The starting design is an antibody Fv that lies against the helices of bacterial large ribosomal subunit protein uL29. All structures and binding effects described here are computed, not measured.

Target: MKMHEINELSLDELKLQLEDTKEELANLRYQKALGQLNNPLRLRIVRREIARLNTVFHEYEIGIRKRPGEVQEEK

Starting design: VH: EVQLVESGGGLVQPGRSLRLSCAASGFDVSSYGMHWARQVPGKGLEWVSGIDPNEGTTEYADSVKGRFAMSRDNAKNSLYLEMNSLRTEDTALYYCAKGRPLLSSTRYGGMDVWGQGTTVTVSS VL: DIQMTQSPSSLSASVGDRVTITCRASQSIKGYLSWYQQKPGKAPKLLINSASSLQSGVPPWFSGSGSGTDFTLTISSLQPEDFATYYCQQYKSTPLTFGQGTKVEIK

In silico complex, binder last:
């Protein structure tokens, strides 16, 4: 997912999808531990997506990222 | 401008085939889940098929599975619905729709842009 | 398949009324639910995605709530332009399924 696509999503949309992505990561880790992981590239892709979204949520928490439609504040 | 324009509808006899097209502008069809939906006039909406942006996997409603084939042409920024073995119950207004952005673990989203539809009438 | 049941099928209301439409899924869809508005002769318009996320350009008197199986679309103060048919849709799993629709008519 590209950054401008992430900017289209609201926090509620991101949180819902992040929960499912974390569930996939857990399943992939379980498959790897059992020696049954068929697609190791998928594990890397999912990890990168979660890291990117955690950065986006942190940016919202510290106020450098704004929700879609939020007006620009002075100062 | 994000826009979807459907075409290819018409009157066909039962058992025949028809191919619908959906031309997209203002976004890349390869970047979003894309859908076909239909509506009998005066009735509710029915999802017909979808195509996943990541792997391009197609899925279908049970009522059309095995008869309809959805495809995407990234070079023409277009979608197609090949409808075979048409039945009178396939008569409807057919819409093309764009899904909202998705993480790679998510295959479909809410349909945020719709075309105006193309009418398919299946009648003897 | 996940069945979506809307209630009521239709209602009559006056401008300014608070209108509540419910949607129930036959199994948990978490928050993977959207609400659409459709006026005669027009394509559906997405109002709310992810159960509660109001889409750009949608008036602020629309709101959505719910998770799991029970969802609500609320129109806090009905306006003349809001007389339409409303649909919920789950997108948790295929086949994606719509509710049967709720027609909101002027009293």
């Amino acid at each position: 997912m590209k950054m401008h696509e992430i900017n289209e999503l609201s926090l509620d949309e991101l949180k819902l999808q992040l929960e499912d992505t974390k569930e996939e990561l857990a399943n992939l880790r379980y498959q790897k531990a059992l020696g049954q992981l068929n697609n190791p590239l998928r594990l890397r892709i999912v990890r990168r997506e979660i890291a990117r979204l955690n950065t986006v949520f942190h940016e919202y928490e510290i106020g450098i990222r704004k929700r879609p439609g939020e007006v620009q504040e002075e100062k | 401008e994000v826009q979807l324009v459907e075409s290819g509808g018409g009157l066909v006899q039962p058992g025949r085939s028809l191919r619908l097209s959906c031309a997209a502008s203002g976004f890349d069809v390869s970047s979003y889940g894309m859908h076909w939906a239909r509506q009998v006039p005066g009735k509710g909406l029915e999802w017909v098929s979808g195509i996943d942006p990541n792997e391009g996997t197609t899925e279908y409603a049970d009522s059309v599975k095995g008869r309809f084939a959805m495809s995407r042409d990234n070079a023409k920024n277009s979608l197609y619905l090949e409808m075979n073995s048409l039945r009178t119950e396939d008569t409807a207004l057919y819409y093309c729709a764009k899904g909202r952005p998705l993480l790679s673990s998510t295959r479909y989203g809410g349909m945020d842009v719709w075309g105006q539809g193309t009418t398919v009438t299946v009648s003897s | 398949d996940i069945q979506m049941t809307q209630s009521p099928s239709s209602l009559s209301a006056s401008v300014g009324d608070r209108v509540t439409i419910t949607c129930r899924a036959s199994q948990s869809i978490k928050g993977y639910l959207s609400w659409y508005q459709q006026k005669p002769g027009k394509a559906p318009k997405l109002l709310i995605n992810s159960a509660s996320s109001l889409q750009s350009g949608v008036p602020p008197w629309f709101s959505g709530s719910g998770s799991g199986t029970d969802f609500t679309l609320t129109i806090s103060s009905l306006q003349p332009e809001d007389f339409a048919t409303y649909y919920c849709q789950q997108y948790k799993s295929t086949p994606l399924t719509f509710g049967q629709g709720t027609k909101v008519e002027i009293k």

Binder residues are marked HC (heavy chain) or LC (light chain), and unmarked residues belong to the target. Numbering is sequential along each chain.

CDR-H3 supplies much of the interface. HC R100 forms a salt bridge with target E13, HC P101 rests on E5, E8 and L9, and HC L103 lies among M1, Q17, E49 and L53. HC S104 hydrogen-bonds to R42 and E49, and HC S105 to E24 and R42. CDR-L1 meets L16, D20 and E23, while CDR-L2 sits around E13. Each variant is built on the best design so far, called the template.

## Variant 1: HC 103

Changing L to I at HC position 103 leaves computed binding about level. The isoleucine keeps M1, Q17 and L53 but loses E49, as does neighboring HC S104. Either aliphatic shape seems acceptable here, and the template stays.

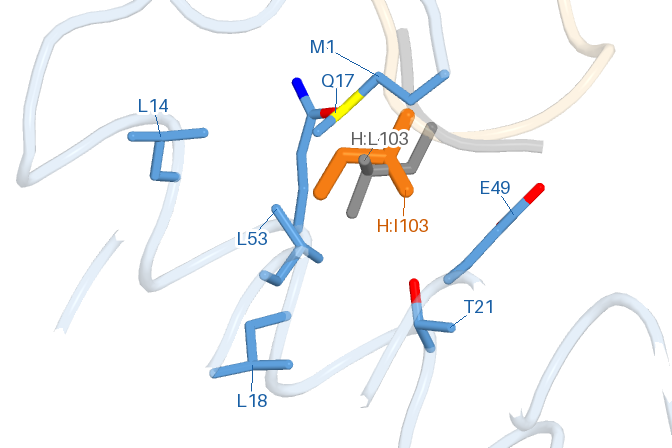
L to I at HC 103 near target M1, Q17 and L53, with the old side chain gray, the new one orange and target residues blue. Throughout, dashed lines are the polar contacts of just the one model drawn; only those that persist from model to model count as bonds in the text.

## Variant 2: HC 104

S to T at HC position 104 is expected to leave affinity about unchanged. The backbone still hydrogen-bonds to target R42 and E49, but the side chain no longer does, suggesting that the serine hydroxyl contributes little.

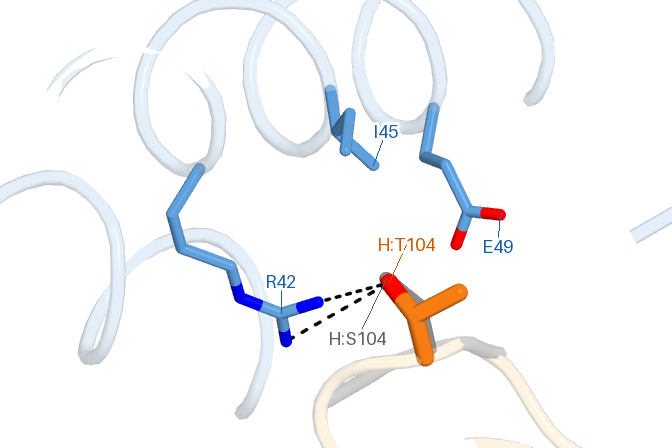
S to T at HC 104, beside target R42, I45 and E49.

## Variant 3: HC 32 and LC 31, 32, 50

This variant combines Y to L at HC position 32 with three LC edits: G to I at 31, Y to F at 32 and S to Y at 50. It underperforms in silico. No reliable pose emerges, so the cause is uncertain, though larger side chains at LC 31 and 50 may crowd target L16 and E13.

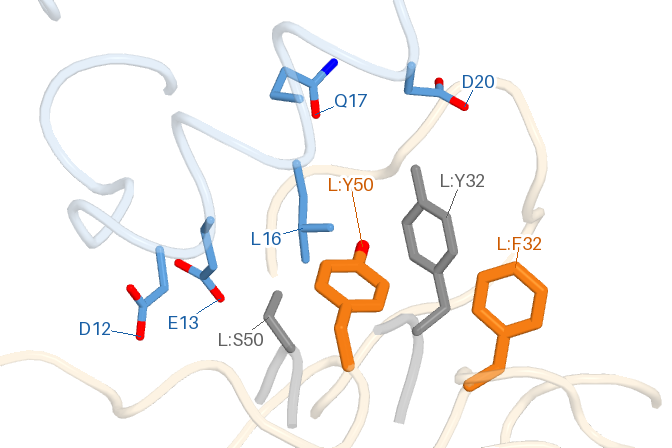
S to Y at LC 50 and Y to F at LC 32, with target E13, L16 and D20.

## Variant 4: HC 102

With L to F at HC position 102, computed binding holds steady. Both side chains only graze target M1 and Q17, so the aromatic ring adds bulk without finding a surface to cover.

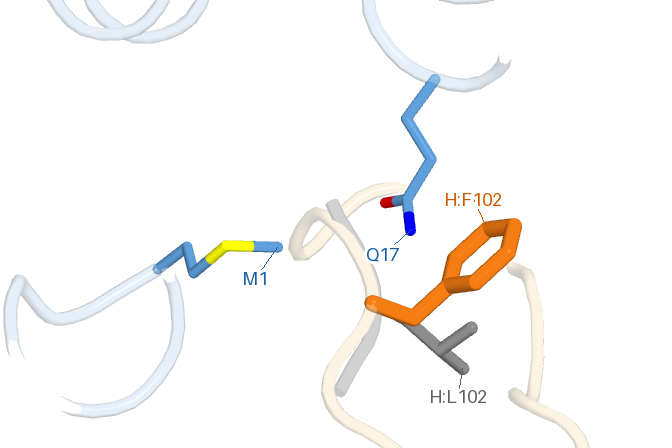
L to F at HC 102, near target M1 and Q17.

## Variant 5: HC 102, 103, 106 and LC 52

The HC edits are L to T at position 102, L to I at 103 and T to D at 106, alongside S to T at LC 52. Together they roughly match the template in silico. HC 106 leaves target Q17 and HC S104 loses E49, while salt bridges form from HC K98 to E8 and HC R107 to D20. Gains and losses may cancel.

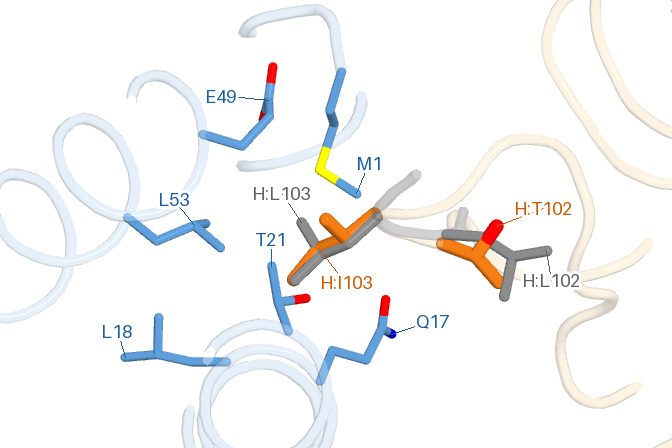
L to I at HC 103 and L to T at HC 102, with target M1, Q17 and L53.

## Variant 6: LC 32

Y to F at LC position 32 makes little difference to computed binding. Removing the hydroxyl costs a hydrogen bond to target D20, but the ring still covers L16 and D20. That packing is probably the more useful part.

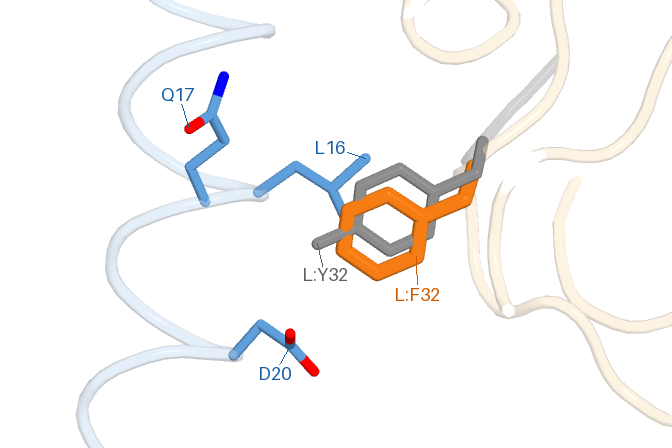
Y to F at LC 32, beside target L16 and D20.

## Variant 7: HC 102

Made alone, L to T at HC position 102 is expected to enhance affinity. Where leucine only brushes target M1 and Q17, threonine settles against Q17. A compact, partly polar side chain may suit this glutamine better, although the edit brings no net gain amid the others in variant 5. This becomes the template.

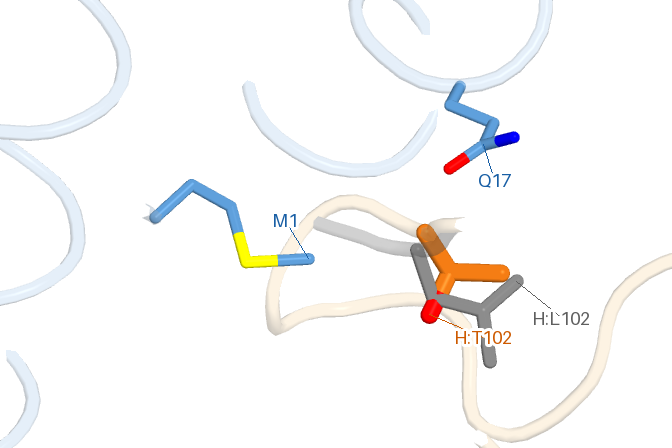
L to T at HC 102, near target M1 and Q17.

## Variant 8: HC 102, 104 and LC 53, 54

Here T to N at HC position 102 and S to L at HC 104 join S to V at LC 53 and L to I at LC 54. Computed binding goes down. HC N102 loosens from target Q17, HC L104 trades hydrogen bonds with R42 and E49 for packing against T21, and LC V53 lacks the hydroxyl that bonds to S10. No single edit can be blamed.

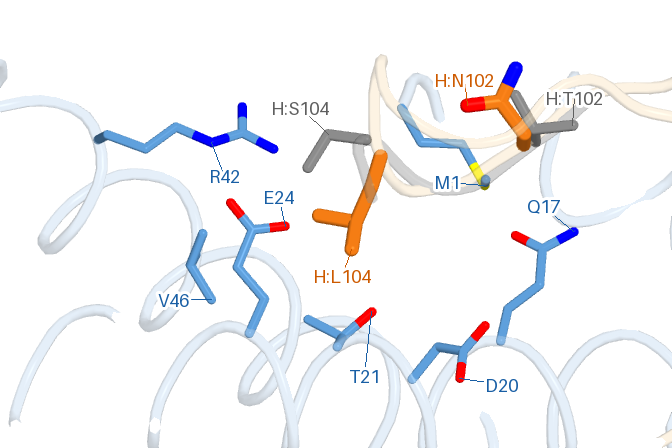
S to L at HC 104 and T to N at HC 102, with target Q17, T21 and R42.

## Variant 9: LC 54

L to W at LC position 54 is about neutral in silico. Neither side chain makes lasting contact with the target from this CDR-L2 site, which probably explains why the extra bulk is tolerated.

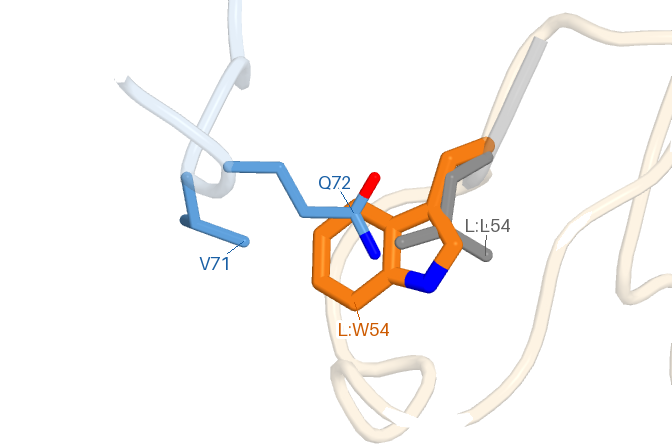
L to W at LC 54, with target V71 and Q72.

## Variant 10: HC 101, 102, 103 and LC 50

The HC takes P to V at position 101, T to K at 102 and L to D at 103, and the LC takes S to R at 50. Computed binding goes down sharply, with no dependable pose to inspect. Plausibly, aspartate at HC 103 suits neither nonpolar L53 nor acidic E49, and losing proline loosens the loop.

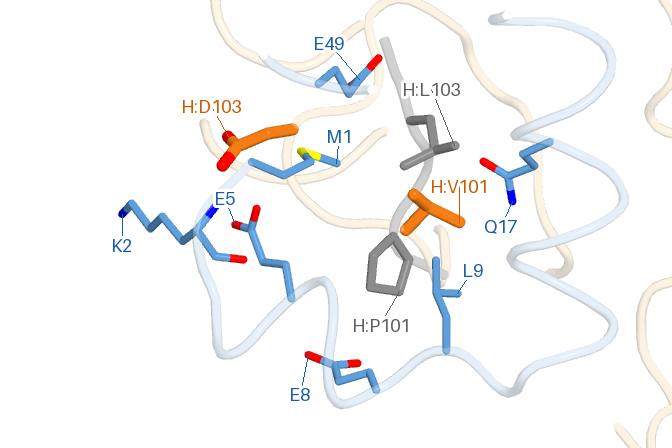
L to D at HC 103 and P to V at HC 101, overlaid on the template's pose near target E8, L9, Q17 and E49.

## Variant 11: HC 105 and LC 31, 54, 56

S to G at HC position 105 comes with three LC edits: G to S at 31, L to A at 54 and S to I at 56. The set is expected to reduce affinity. HC G105 bonds to target T21 through its backbone but gives up hydrogen bonds to E24 and R42, while LC S31 gains packing against L16. Glycine's flexibility may be a cost, though it is not tested alone.

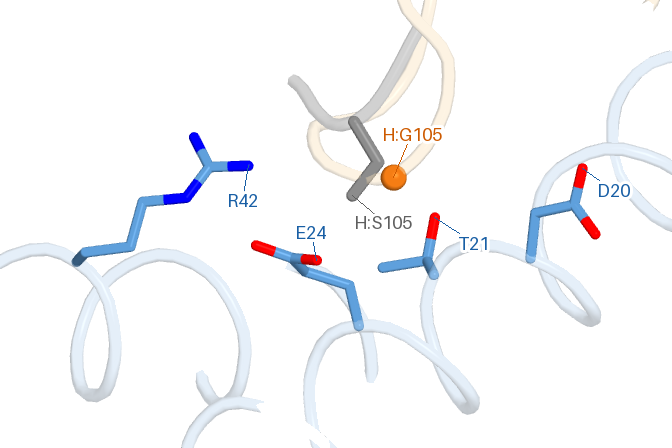
S to G at HC 105, near target T21, E24 and R42.

## Variant 12: HC 98, 100, 105 and LC 32

With K to S at HC position 98, R to L at HC 100, S to A at HC 105 and Y to F at LC 32, computed binding barely moves. HC 100 exchanges its links to target E8 and E13 for packing against L9. HC A105 loses the serine's hydrogen bonds but fits against D20, T21 and E24. New hydrogen bonds, including HC T106 to D20 and LC Y91 to E13, may help compensate.

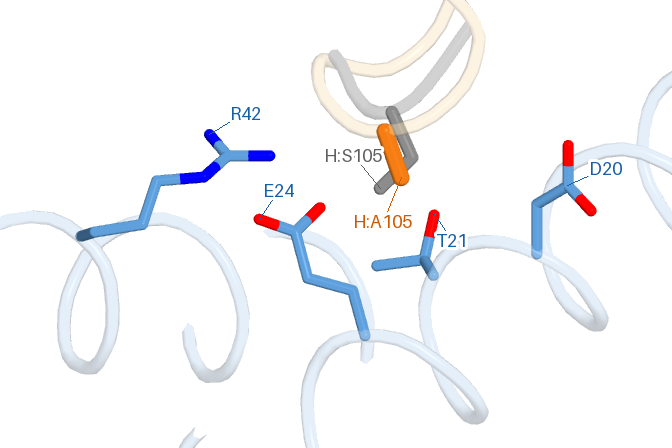
S to A at HC 105, beside target D20, T21 and E24.

## Variant 13: HC 53, 100, 104, 106

All edits fall in the HC: P to W at position 53, R to F at 100, S to L at 104 and T to D at 106. The variant outperforms the template in silico and replaces it.

HC L104 gives up hydrogen bonds to target R42 and E49 to lie against T21 and V46, while HC D106 leaves Q17 for a salt bridge with R42. HC F100 covers L9 and E13 without the arginine's salt bridge, and HC W53 only skims M1. HC T102 also eases away from Q17. The leucine and aspartate may be complementary, one covering nonpolar surface as the other takes over R42. Each appears without the other in an earlier variant that brings no gain, but the pair is never isolated.

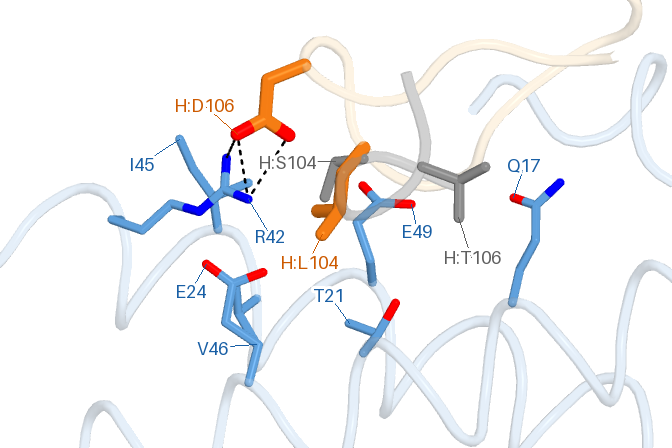
S to L at HC 104 and T to D at HC 106, with target T21, R42 and V46.

## Variant 14: HC 52, 100, 103 and LC 55

D to T at HC position 52, F to R at HC 100 and L to I at HC 103 accompany Q to L at LC 55. Computed binding goes up, and all four enter the template.

The restored HC R100 regains its salt bridge with target E13 and its hydrogen bond to the E8 backbone, while still touching L9. HC I103 reaches nonpolar L18 in place of T21. Both changes look favorable, but HC 52 and LC 55, though lacking stable target contacts, could contribute indirectly.

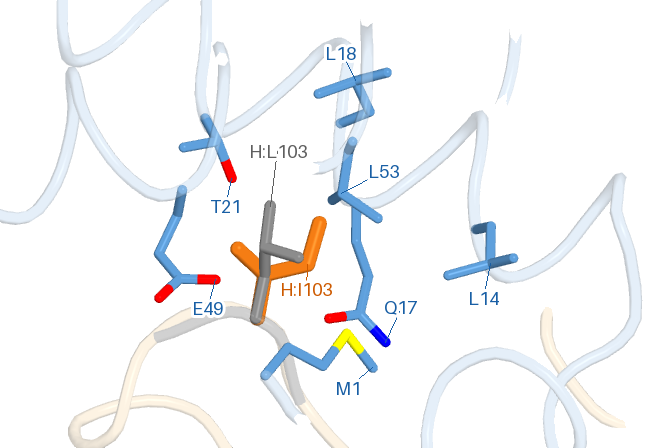
L to I at HC 103, among target M1, Q17, L18 and L53.

## Variant 15: HC 98, 100, 106 and LC 50

The combination of K to N at HC position 98, R to L at HC 100, D to Y at HC 106 and S to L at LC 50 is expected to reduce affinity greatly. Its pose is uncertain. The HC edits remove the charges that pair with target E8, E13 and R42. Variant 12 tolerates losing the first two charges on an earlier template, so the edits at HC 106 or LC 50 may tip the balance.

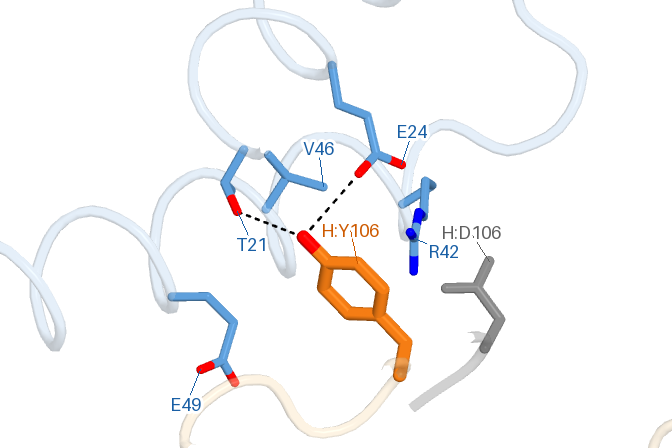
D to Y at HC 106, near target E24, R42 and V46.

## Variant 16: HC 100, 102, 104 and LC 32

This variant carries R to K at HC position 100, T to W at HC 102, L to F at HC 104 and Y to H at LC 32. It underperforms in silico by a wide margin. HC K100 keeps the arginine's contacts, HC W102 meets target Q17 and D20, and HC F104 adds R42 and E49. LC H32 drops the hydrogen bond to D20, and HC I103 loses L18. These contacts do not readily explain so large a fall.

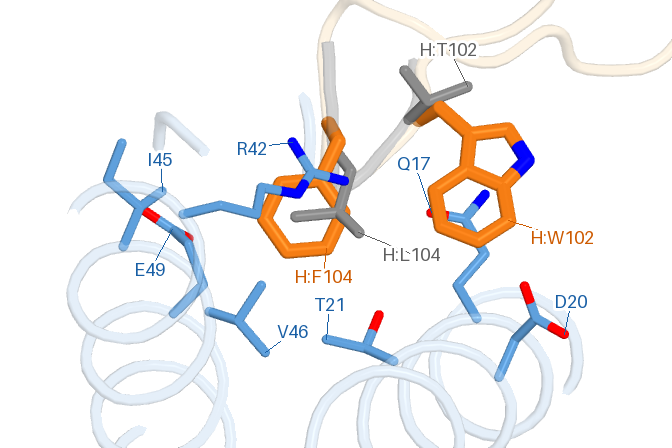
L to F at HC 104 and T to W at HC 102, with target Q17, D20, R42 and V46.

## Variant 17: HC 102

After T to S at HC position 102, computed binding goes down. Both residues touch target M1 and Q17 only lightly, but adjacent HC I103 loses L18. Threonine's extra methyl group may therefore help shape the loop, a role its direct contacts would not reveal.

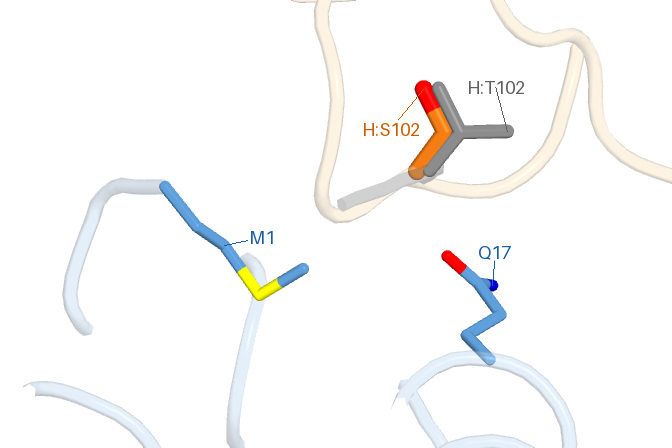
T to S at HC 102, near target M1 and Q17.

## Variant 18: HC 100, 103, 104 and LC 32

R to Y at HC position 100, I to Q at HC 103, L to H at HC 104 and Y to W at LC 32 together underperform severely in silico. No trustworthy pose is available. One possible cause is that more polar residues replace the aliphatic pair facing target L18, V46 and L53.

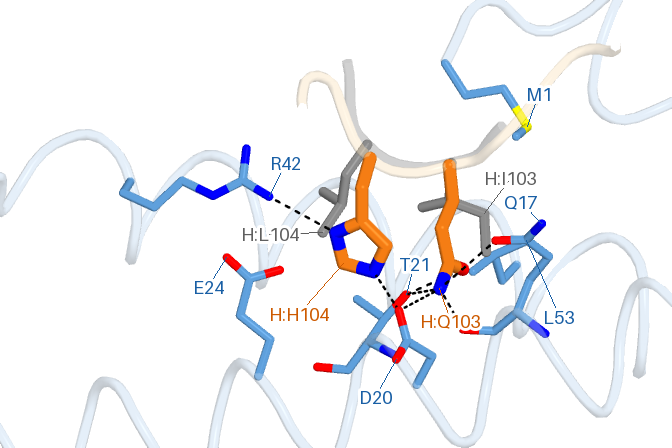
I to Q at HC 103 and L to H at HC 104, with target M1, T21, R42 and L53.

## What the target asks of a binder

Variant 14 is the best design overall and far outperforms the start in silico. It carries T52, W53, T102, I103, L104 and D106 in the HC, and L55 in the LC.

Final design: VH: EVQLVESGGGLVQPGRSLRLSCAASGFDVSSYGMHWARQVPGKGLEWVSGITWNEGTTEYADSVKGRFAMSRDNAKNSLYLEMNSLRTEDTALYYCAKGRPTILSDRYGGMDVWGQGTTVTVSS VL: DIQMTQSPSSLSASVGDRVTITCRASQSIKGYLSWYQQKPGKAPKLLINSASSLLSGVPPWFSGSGSGTDFTLTISSLQPEDFATYYCQQYKSTPLTFGQGTKVEIK

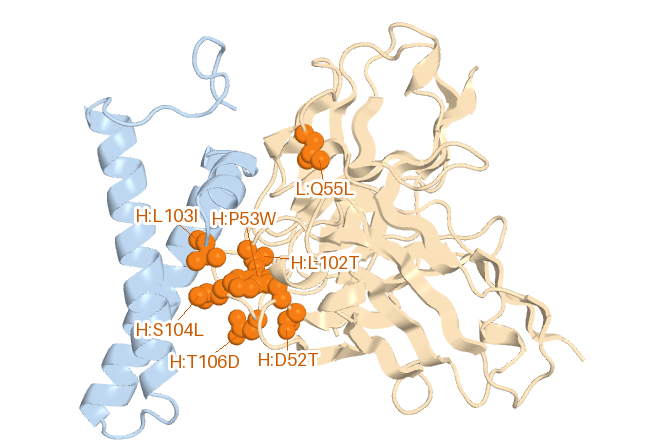
The final complex, with the target pale blue, the binder pale orange and side chains that differ from the start as orange spheres.

The predictions favor an aliphatic center in CDR-H3: isoleucine or leucine at HC 103 against target M1, Q17 and L53, and leucine at HC 104 against T21 and V46, accompanied by HC D106 to pair with R42. Beside these, HC P101 covers E5, E8 and L9. Threonine is preferred at HC 102, the only gain traced to a single edit.

Around this center, the best model meets the acidic target surface with basic residues: HC K98 at E8, HC R100 at E13, HC R107 at E24 and LC K30 at D20 and E23. Not every charge appears essential, since HC 100 accepts leucine or phenylalanine in some combinations. Tyrosine or phenylalanine at LC 32 covers L16 and D20, and small polar LC N49, S50 and S53 surround E13.

The predictions disfavor serine at HC 102. On the weaker evidence of combined edits, they also disfavor polar or charged residues at HC 103, aromatic rings at HC 104, glycine at HC 105 and bulky side chains at LC 50.